The nanobody described here covers a surface of the target protein, UniProt Q9YBD5, formed by helical segments, a short stretch of strand and neighboring loops. Acidic and basic side chains lie there among prolines and other nonpolar residues.

Target sequence: MEGEGLLVRKIRSGVVIDHIPPGRAFTMLKALGLLPPRGYRWRIAVVINAESSKLGRKDILKIEGYKPRQRDLEVLGIIAPGATFNVIEDYKVVEKVKLKLPEESQGVLRCPNPTCITRKEREKAVSKMVLVSQDPPAYRCVYCGTTVMGDEIHDLISP

Starting nanobody sequence: EVQLVESGGGVVQPGGSLRLSCAASGFWFSEYAMSWVRQAPGKGPEWVSSIFSNQGRTYYADSVKGRFTISRDNSKNTLYLQMNSLRPEDTALYYCAKDFNSWMKHDWSSQGTLVTVSS

Structure prediction before any mutation:
């Protein structure tokens, strides 16, 4: 129970992401392509630093009318594994997913190595990154072996 | 709307130094990795350097490593490129870019800043 229920009222449809570690809500919006200027087409509520019985503190993200894509679960799982992703329809949660680090990312995480074959537009190779550590999160490029870890991974998510 | 305005280019002798600036507006600068890309006459775009949004980790093309330094000031929404020990082959039009991108479609509303290294 997150207190007296004075926060944000239920939405009719869309997505609610709860139990976000503090400071990650805007990173999520960036990764979904919802930061300005593009994001102003959705009604978005961001609660920062709310009380959480599970985490002590949390962020909450509510996106009215947003229809989630399968890619969104991968993207948000990279940013906030352990957070709760809720799909809302007719004021009810119709799907609840615990976000997790994907074992593989294809076409979503880019390799930072400028000489990687996946960075060459002419070659048409799609990036593929495999999980090599949960804590700290770390991914390795299957083509060139470059490893990225921690919060650096968030800069590598494709729009 | 996103705007990136480059400045600080000029004519310099080989071995000289220049500092480029990129003023950013219209997006949450601090949330994005930023890059410098250059285009020499008659050549395609070449990635030069990138800096991450968190922790400030930097990456450089082999051709500029040790001579160029990328930096950012999030309080001023400004990206920098310090270029030392300049060579004639560094002559190019320099652009800043939002995100990691050696292949990014450049917003042609940006003019870039011209660096000419000649004796």
């Amino acid at each position: 129970m997150e207190g007296e229920g004075l926060l944000v009222r239920k939405i009719r449809s869309g997505v609610v992401i709860d139990h976000i570690p503090p400071g990650r809500a805007f990173t999520m919006l960036k990764a979904l392509g919802l930061l300005p200027p593009r994001g102003y087409r959705w009604r978005i509520a961001v609660v920062i630093n709310a009380e959480s019985s599970k985490l002590g503190r949390k962020d909450i993200l509510k996106i009215e009318g947003y229809k989630p894509r399968q890619r969104d679960l991968e993207v948000l799982g990279i940013i906030a594994p352990g957070a709760t992703f809720n799909v809302i329809e007719d004021y009810k949660v119709v799907e609840k997913v615990k976000l997790k680090l994907p074992e593989e990312s294809q076409g979503v995480l880019r390799c930072p190595n400028p000489t990687c074959i996946t960075r060459k537009e002419r070659e048409k190779a799609v990036s593929k990154m495999v999980l090599v550590s949960q804590d700290p999160p770390a991914y390795r490029c299957v083509y060139c072996g470059t490893t990225v870890m921690g919060d650096e991974i968030h800069d590598l998510i494709s729009p | 709307e996103v705007q990136l305005v480059e400045s600080g280019g000029g004519v310099v002798q080989p071995g000289g130094s220049l500092r480029l600036s990129c003023a950013a507006s219209g997006f949450w600068f601090s949330e994005y990795a930023m890059s410098w890309v250059r285009q020499a006459p008659g050549k395609g775009p070449e990635w030069v350097s990138s800096i991450f949004s968190n922790q400030g980790r930097t990456y450089y093309a082999d051709s500029v490593k040790g001579r160029f330094t990328i930096s950012r000031d999030n309080s001023k929404n400004t990206l920098y490129l310090q270029m030392n020990s300049l060579r004639p082959e560094d002559t190019a039009l320099y652009y800043c870019a939002k995100d990691f991108n050696s292949w990014m479609k450049h917003d042609w509303s940006s003019q870039g800043t011209l660096v000419t290294v000649s004796s």

All structures and binding effects reported here come from prediction, and none has been measured. Residues are numbered sequentially along each chain, without an antibody numbering scheme. Each candidate is made from and compared with the current lead, initially the starting nanobody, which cannot be placed reliably on the target.

The first candidate carries D99V, at the start of the binder's CDR3 loop, where the aspartate has no assignable partner. The replacement is predicted to weaken binding. Exchanging the carboxylate for a branched nonpolar group leaves the placement uncertain, so contacts cannot explain the result.

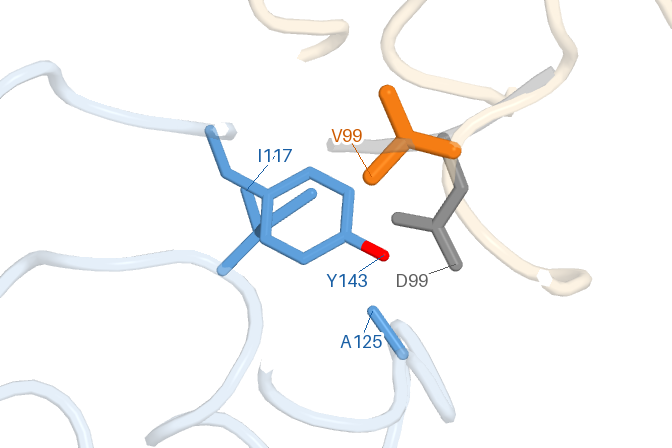
D99V near target I117, A125 and Y143, with the old binder laid onto the new pose (old side chain gray, new orange, target residues blue). Dashes in these pictures mark polar contacts in a single prediction; the discussion ignores those that don't recur across predictions.

R57H+M104L alters CDR2 and CDR3 together, again at residues without known partners. This candidate scores below the current lead. It also lacks a dependable binding mode, and the effect of removing the arginine cannot be separated from that of introducing the leucine.

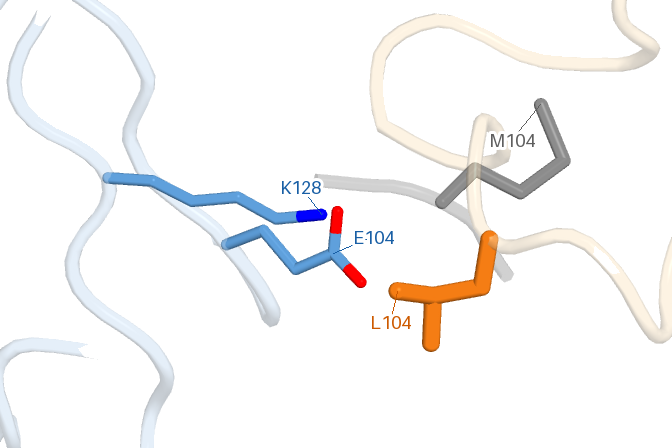
M104L near the target's E104 and K128, with the old binder laid onto the new pose.

Q55S+M104E shortens a polar CDR2 side chain and puts an acid in CDR3; neither original residue has defined contacts. The pair is predicted to strengthen binding and becomes the current lead. The nanobody now takes a credible pose, with S55 against target E152 and binder E104 grazing target E121. A serine may fit more easily, and a glutamate may suit the basic residues of the site, but neither replacement is tested alone.

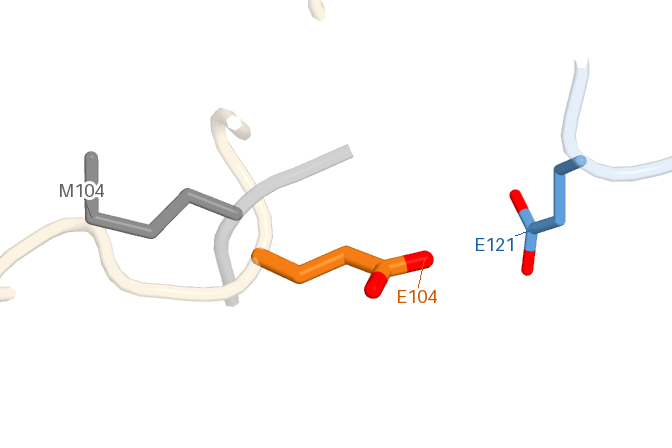
M104E with target E121.

N101A removes a CDR3 amide that only brushes target R110 and R119. It is predicted to be neutral and is not retained. A101 rests against R110, binder W103 meets R119, and binder S55 gains a hydrogen bond to target E152, while binder F100 loses its packing on both arginines. These changes plausibly cancel, and the amide itself seems to contribute little.

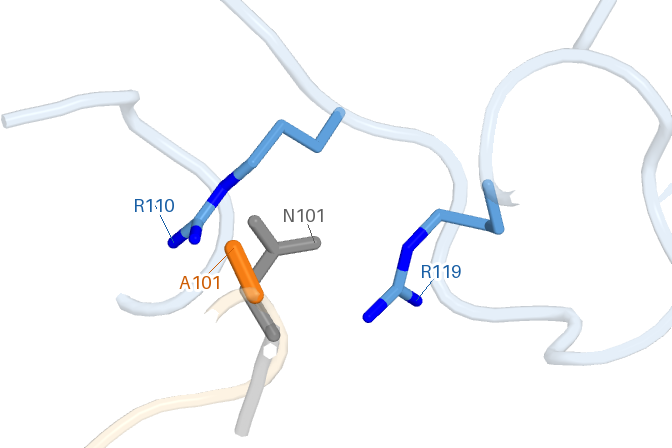
N101A with target R110 and R119.

In F100M+E104M, methionines replace the ring lying against target R110, R119 and L156 and the glutamate at the edge of target E121. The combination is computed to be strongly unfavorable, and the pose is no longer reliable. Loss of aromatic packing, of negative charge near the arginines, or of both could be responsible.

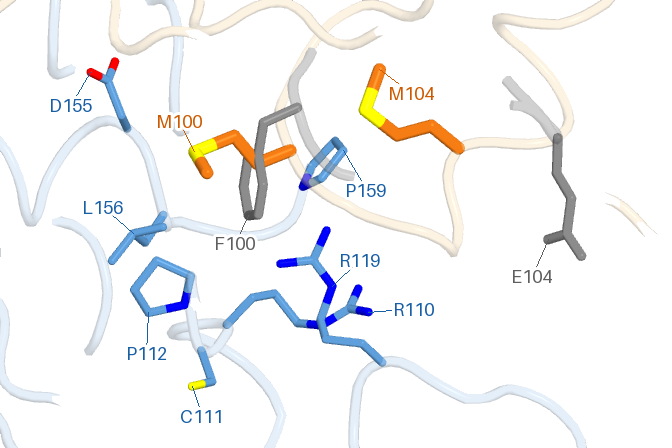
F100M+E104M with target R110, C111, P112, R119, D155, L156 and P159.

E31K reverses the charge of a CDR1 residue that hydrogen-bonds to target T27 and shares a backbone hydrogen bond with target K30. The candidate scores below the current lead. The lysine keeps only the backbone bond, and the pose shifts. CDR2 gains hydrogen bonds, but binder W28 and F52 leave target L35 and D155, respectively, and binder D99 loses a salt bridge with target R110. A positive charge beside K30, unable to accept a hydrogen bond from T27, probably suits this spot poorly.

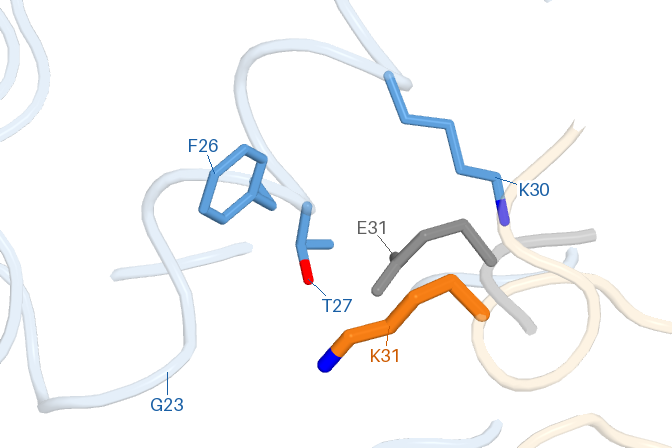
E31K with target G23, F26, T27 and K30.

A33S adds a hydroxyl to a binder alanine in marginal contact with target D155. Binding is predicted to weaken sharply, and no trustworthy pose remains. So light a contact does not explain the size of the effect, although the hydroxyl may be hard to accommodate at the base of the binding loops.

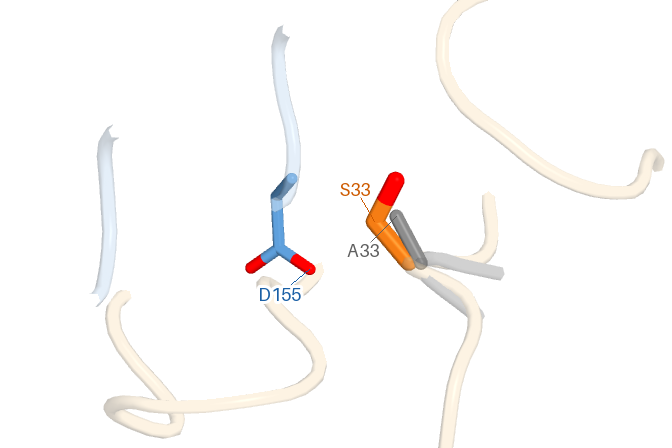
A33S with target D155.

N101Y places an aromatic ring where the binder's asparagine skims target R110 and R119. The replacement is predicted to be beneficial and is carried forward. Y101 lies against both arginines and hydrogen-bonds to the R110 backbone. Binder F100 trades those arginines for target P112, and binder S55 and R57 gain hydrogen bonds to target E152 and the T147 backbone, respectively, although binder D99 loses its salt bridge. Since alanine makes no difference here, the gain likely reflects tyrosine's broad face, which suits flat guanidinium groups, and its added hydrogen bond.

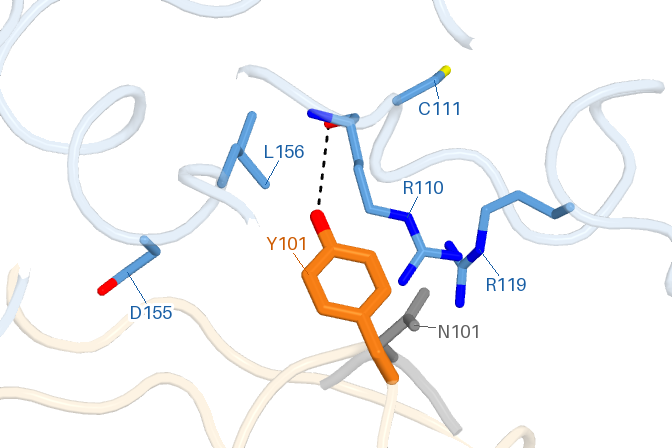
N101Y with target R110, C111, R119, D155 and L156.

F52W enlarges a CDR2 ring that sits among target P112, E152, D155 and L156. This candidate scores far below the current lead and cannot be positioned with confidence. The indole is probably too bulky for a space that accommodates a single ring.

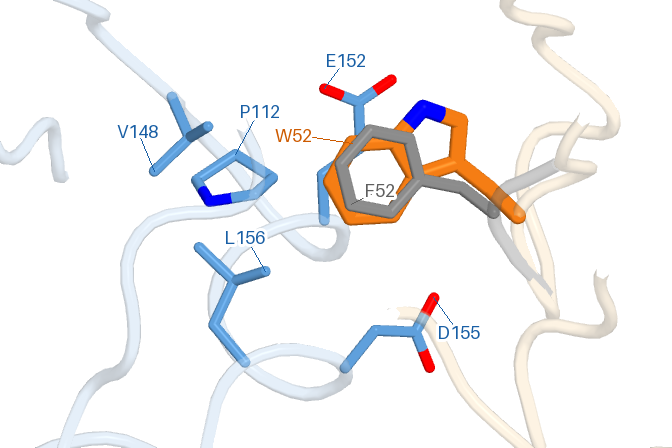
F52W with target P112, V148, E152, D155 and L156.

F52Y+Y59M adds a hydroxyl to the same ring and replaces a binder tyrosine, just beyond CDR2, that rests on target P112. The pair is computed to be strongly favorable and becomes the current lead. Y52 keeps target E152 and D155 and contacts V148 in place of P112 and L156. M59 maintains the contact with P112, and binder F100 now also reaches D155. A phenol may suit these partly acidic surroundings, while a flexible methionine may adapt well to the proline, but their separate contributions are unresolved.

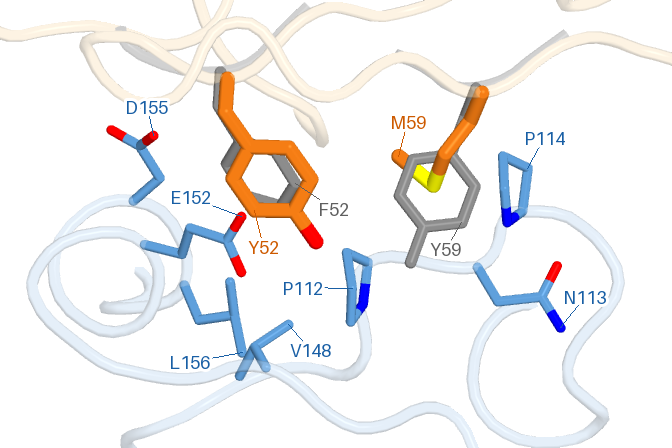
F52Y+Y59M with target P112, N113, P114, V148, E152, D155 and L156.

R57L puts a nonpolar side chain in place of the CDR2 arginine, which forms a salt bridge with target E152 and a hydrogen bond to the target's T147 backbone. It is predicted to be highly deleterious, and the binding mode becomes uncertain. A leucine side chain can make neither interaction, which suggests that the arginine helps anchor this loop.

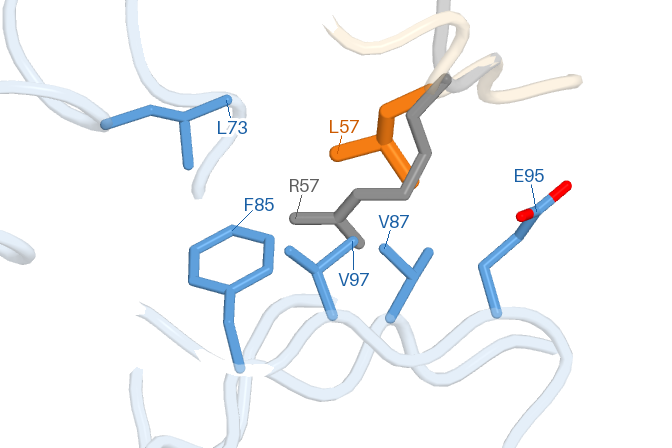
R57L near target L73, F85, V87, E95 and V97, with the old binder laid onto the new pose.

R57V+Y101L replaces that arginine together with binder Y101, which in the current lead contacts target R110, R119 and L156 and hydrogen-bonds to the backbones of R110 and L156. Predicted binding is much weaker, with no reliable placement. Both new side chains lack polar groups. Given the result for R57L, losing the arginine might be sufficient, so the cost of Y101L is unknown.

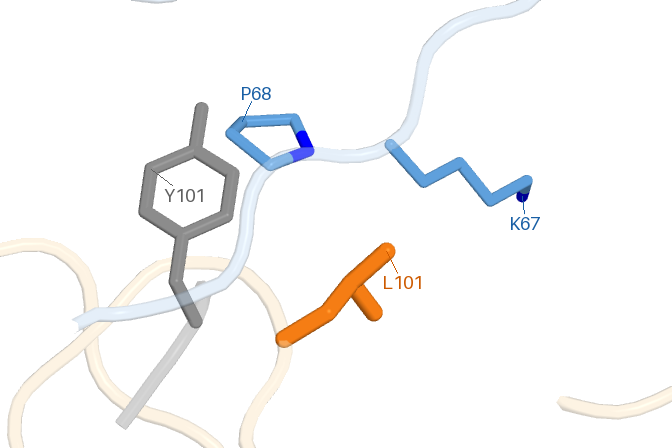
Y101L near target K67 and P68, with the old binder laid onto the new pose.

E31L+W103D changes the CDR1 glutamate bonded to target T27 and K30, along with a CDR3 tryptophan that lightly touches target P114 and R119. The result is computed to be unfavorable. L31 keeps the backbone bond and settles against target F26 and K30, while D103 forms a salt bridge with target K120. However, the T27 hydrogen bond disappears, binder R57 releases target T147, and binder M59 and F100 leave target P112. The new contacts apparently fail to offset these losses, though neither replacement can be singled out.

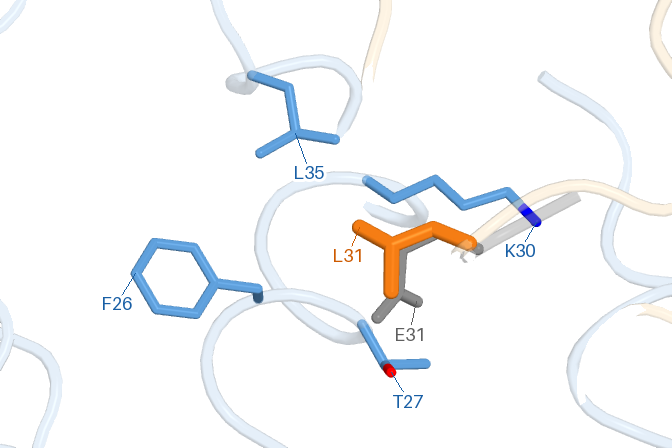
E31L with target F26, T27, K30 and L35.

A33S is now made in the current lead, where the alanine sits more fully against target D155. The candidate scores far below that lead. S33 still contacts D155, and binder V2 and F27 reach target P37, but the bond from binder R57 to target T147 is lost, as is the packing of binder M59 and F100 on target P112. The large penalty in both backgrounds suggests that a hydroxyl here disturbs how the surrounding loops are seated.

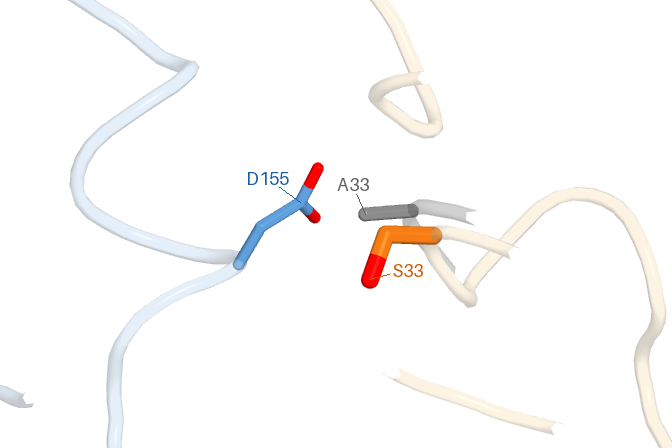
A33S in the Y52-containing background, with target D155.

The best design overall carries F52Y+Q55S+Y59M+N101Y+M104E. It scores far above the starting nanobody, and its interface is predicted with confidence.

Final nanobody sequence: EVQLVESGGGVVQPGGSLRLSCAASGFWFSEYAMSWVRQAPGKGPEWVSSIYSNSGRTMYADSVKGRFTISRDNSKNTLYLQMNSLRPEDTALYYCAKDFYSWEKHDWSSQGTLVTVSS

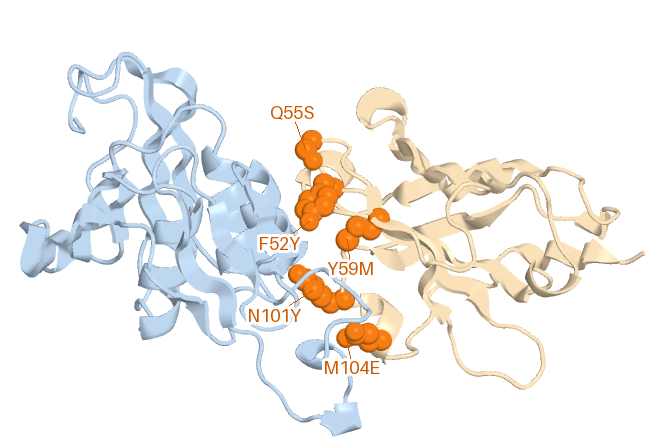
The final complex, with the target pale blue, the binder pale orange and the side chains that differ from the start as orange spheres.

Against this target, the predictions favor aromatic packing flanked by complementary charges. On the acidic side, binder Y52 lies against target V148, E152 and D155, small polar S53 and S55 hydrogen-bond to D155 and E152, respectively, and positively charged R57 links E152 with the T147 backbone. On the basic side, binder Y101 covers target R110 and R119, and binder E104 forms salt bridges with both. Between them, nonpolar binder residues F100, M59 and W47 cover target P112, P114 and L156. In CDR1, W28 meets target F26 and L35, and E31 supplies a hydrogen-bond acceptor for target T27. Among the retained replacements, only N101Y is tested alone; the others are supported as pairs.

The predictions disfavor tryptophan at binder position 52, serine in place of A33, lysine at 31 and an aliphatic residue at 57. They also disfavor removing F100 and E104 together, or E31 and W103 together, and they tend to penalize new peripheral contacts that come at the expense of those with target P112 and T147.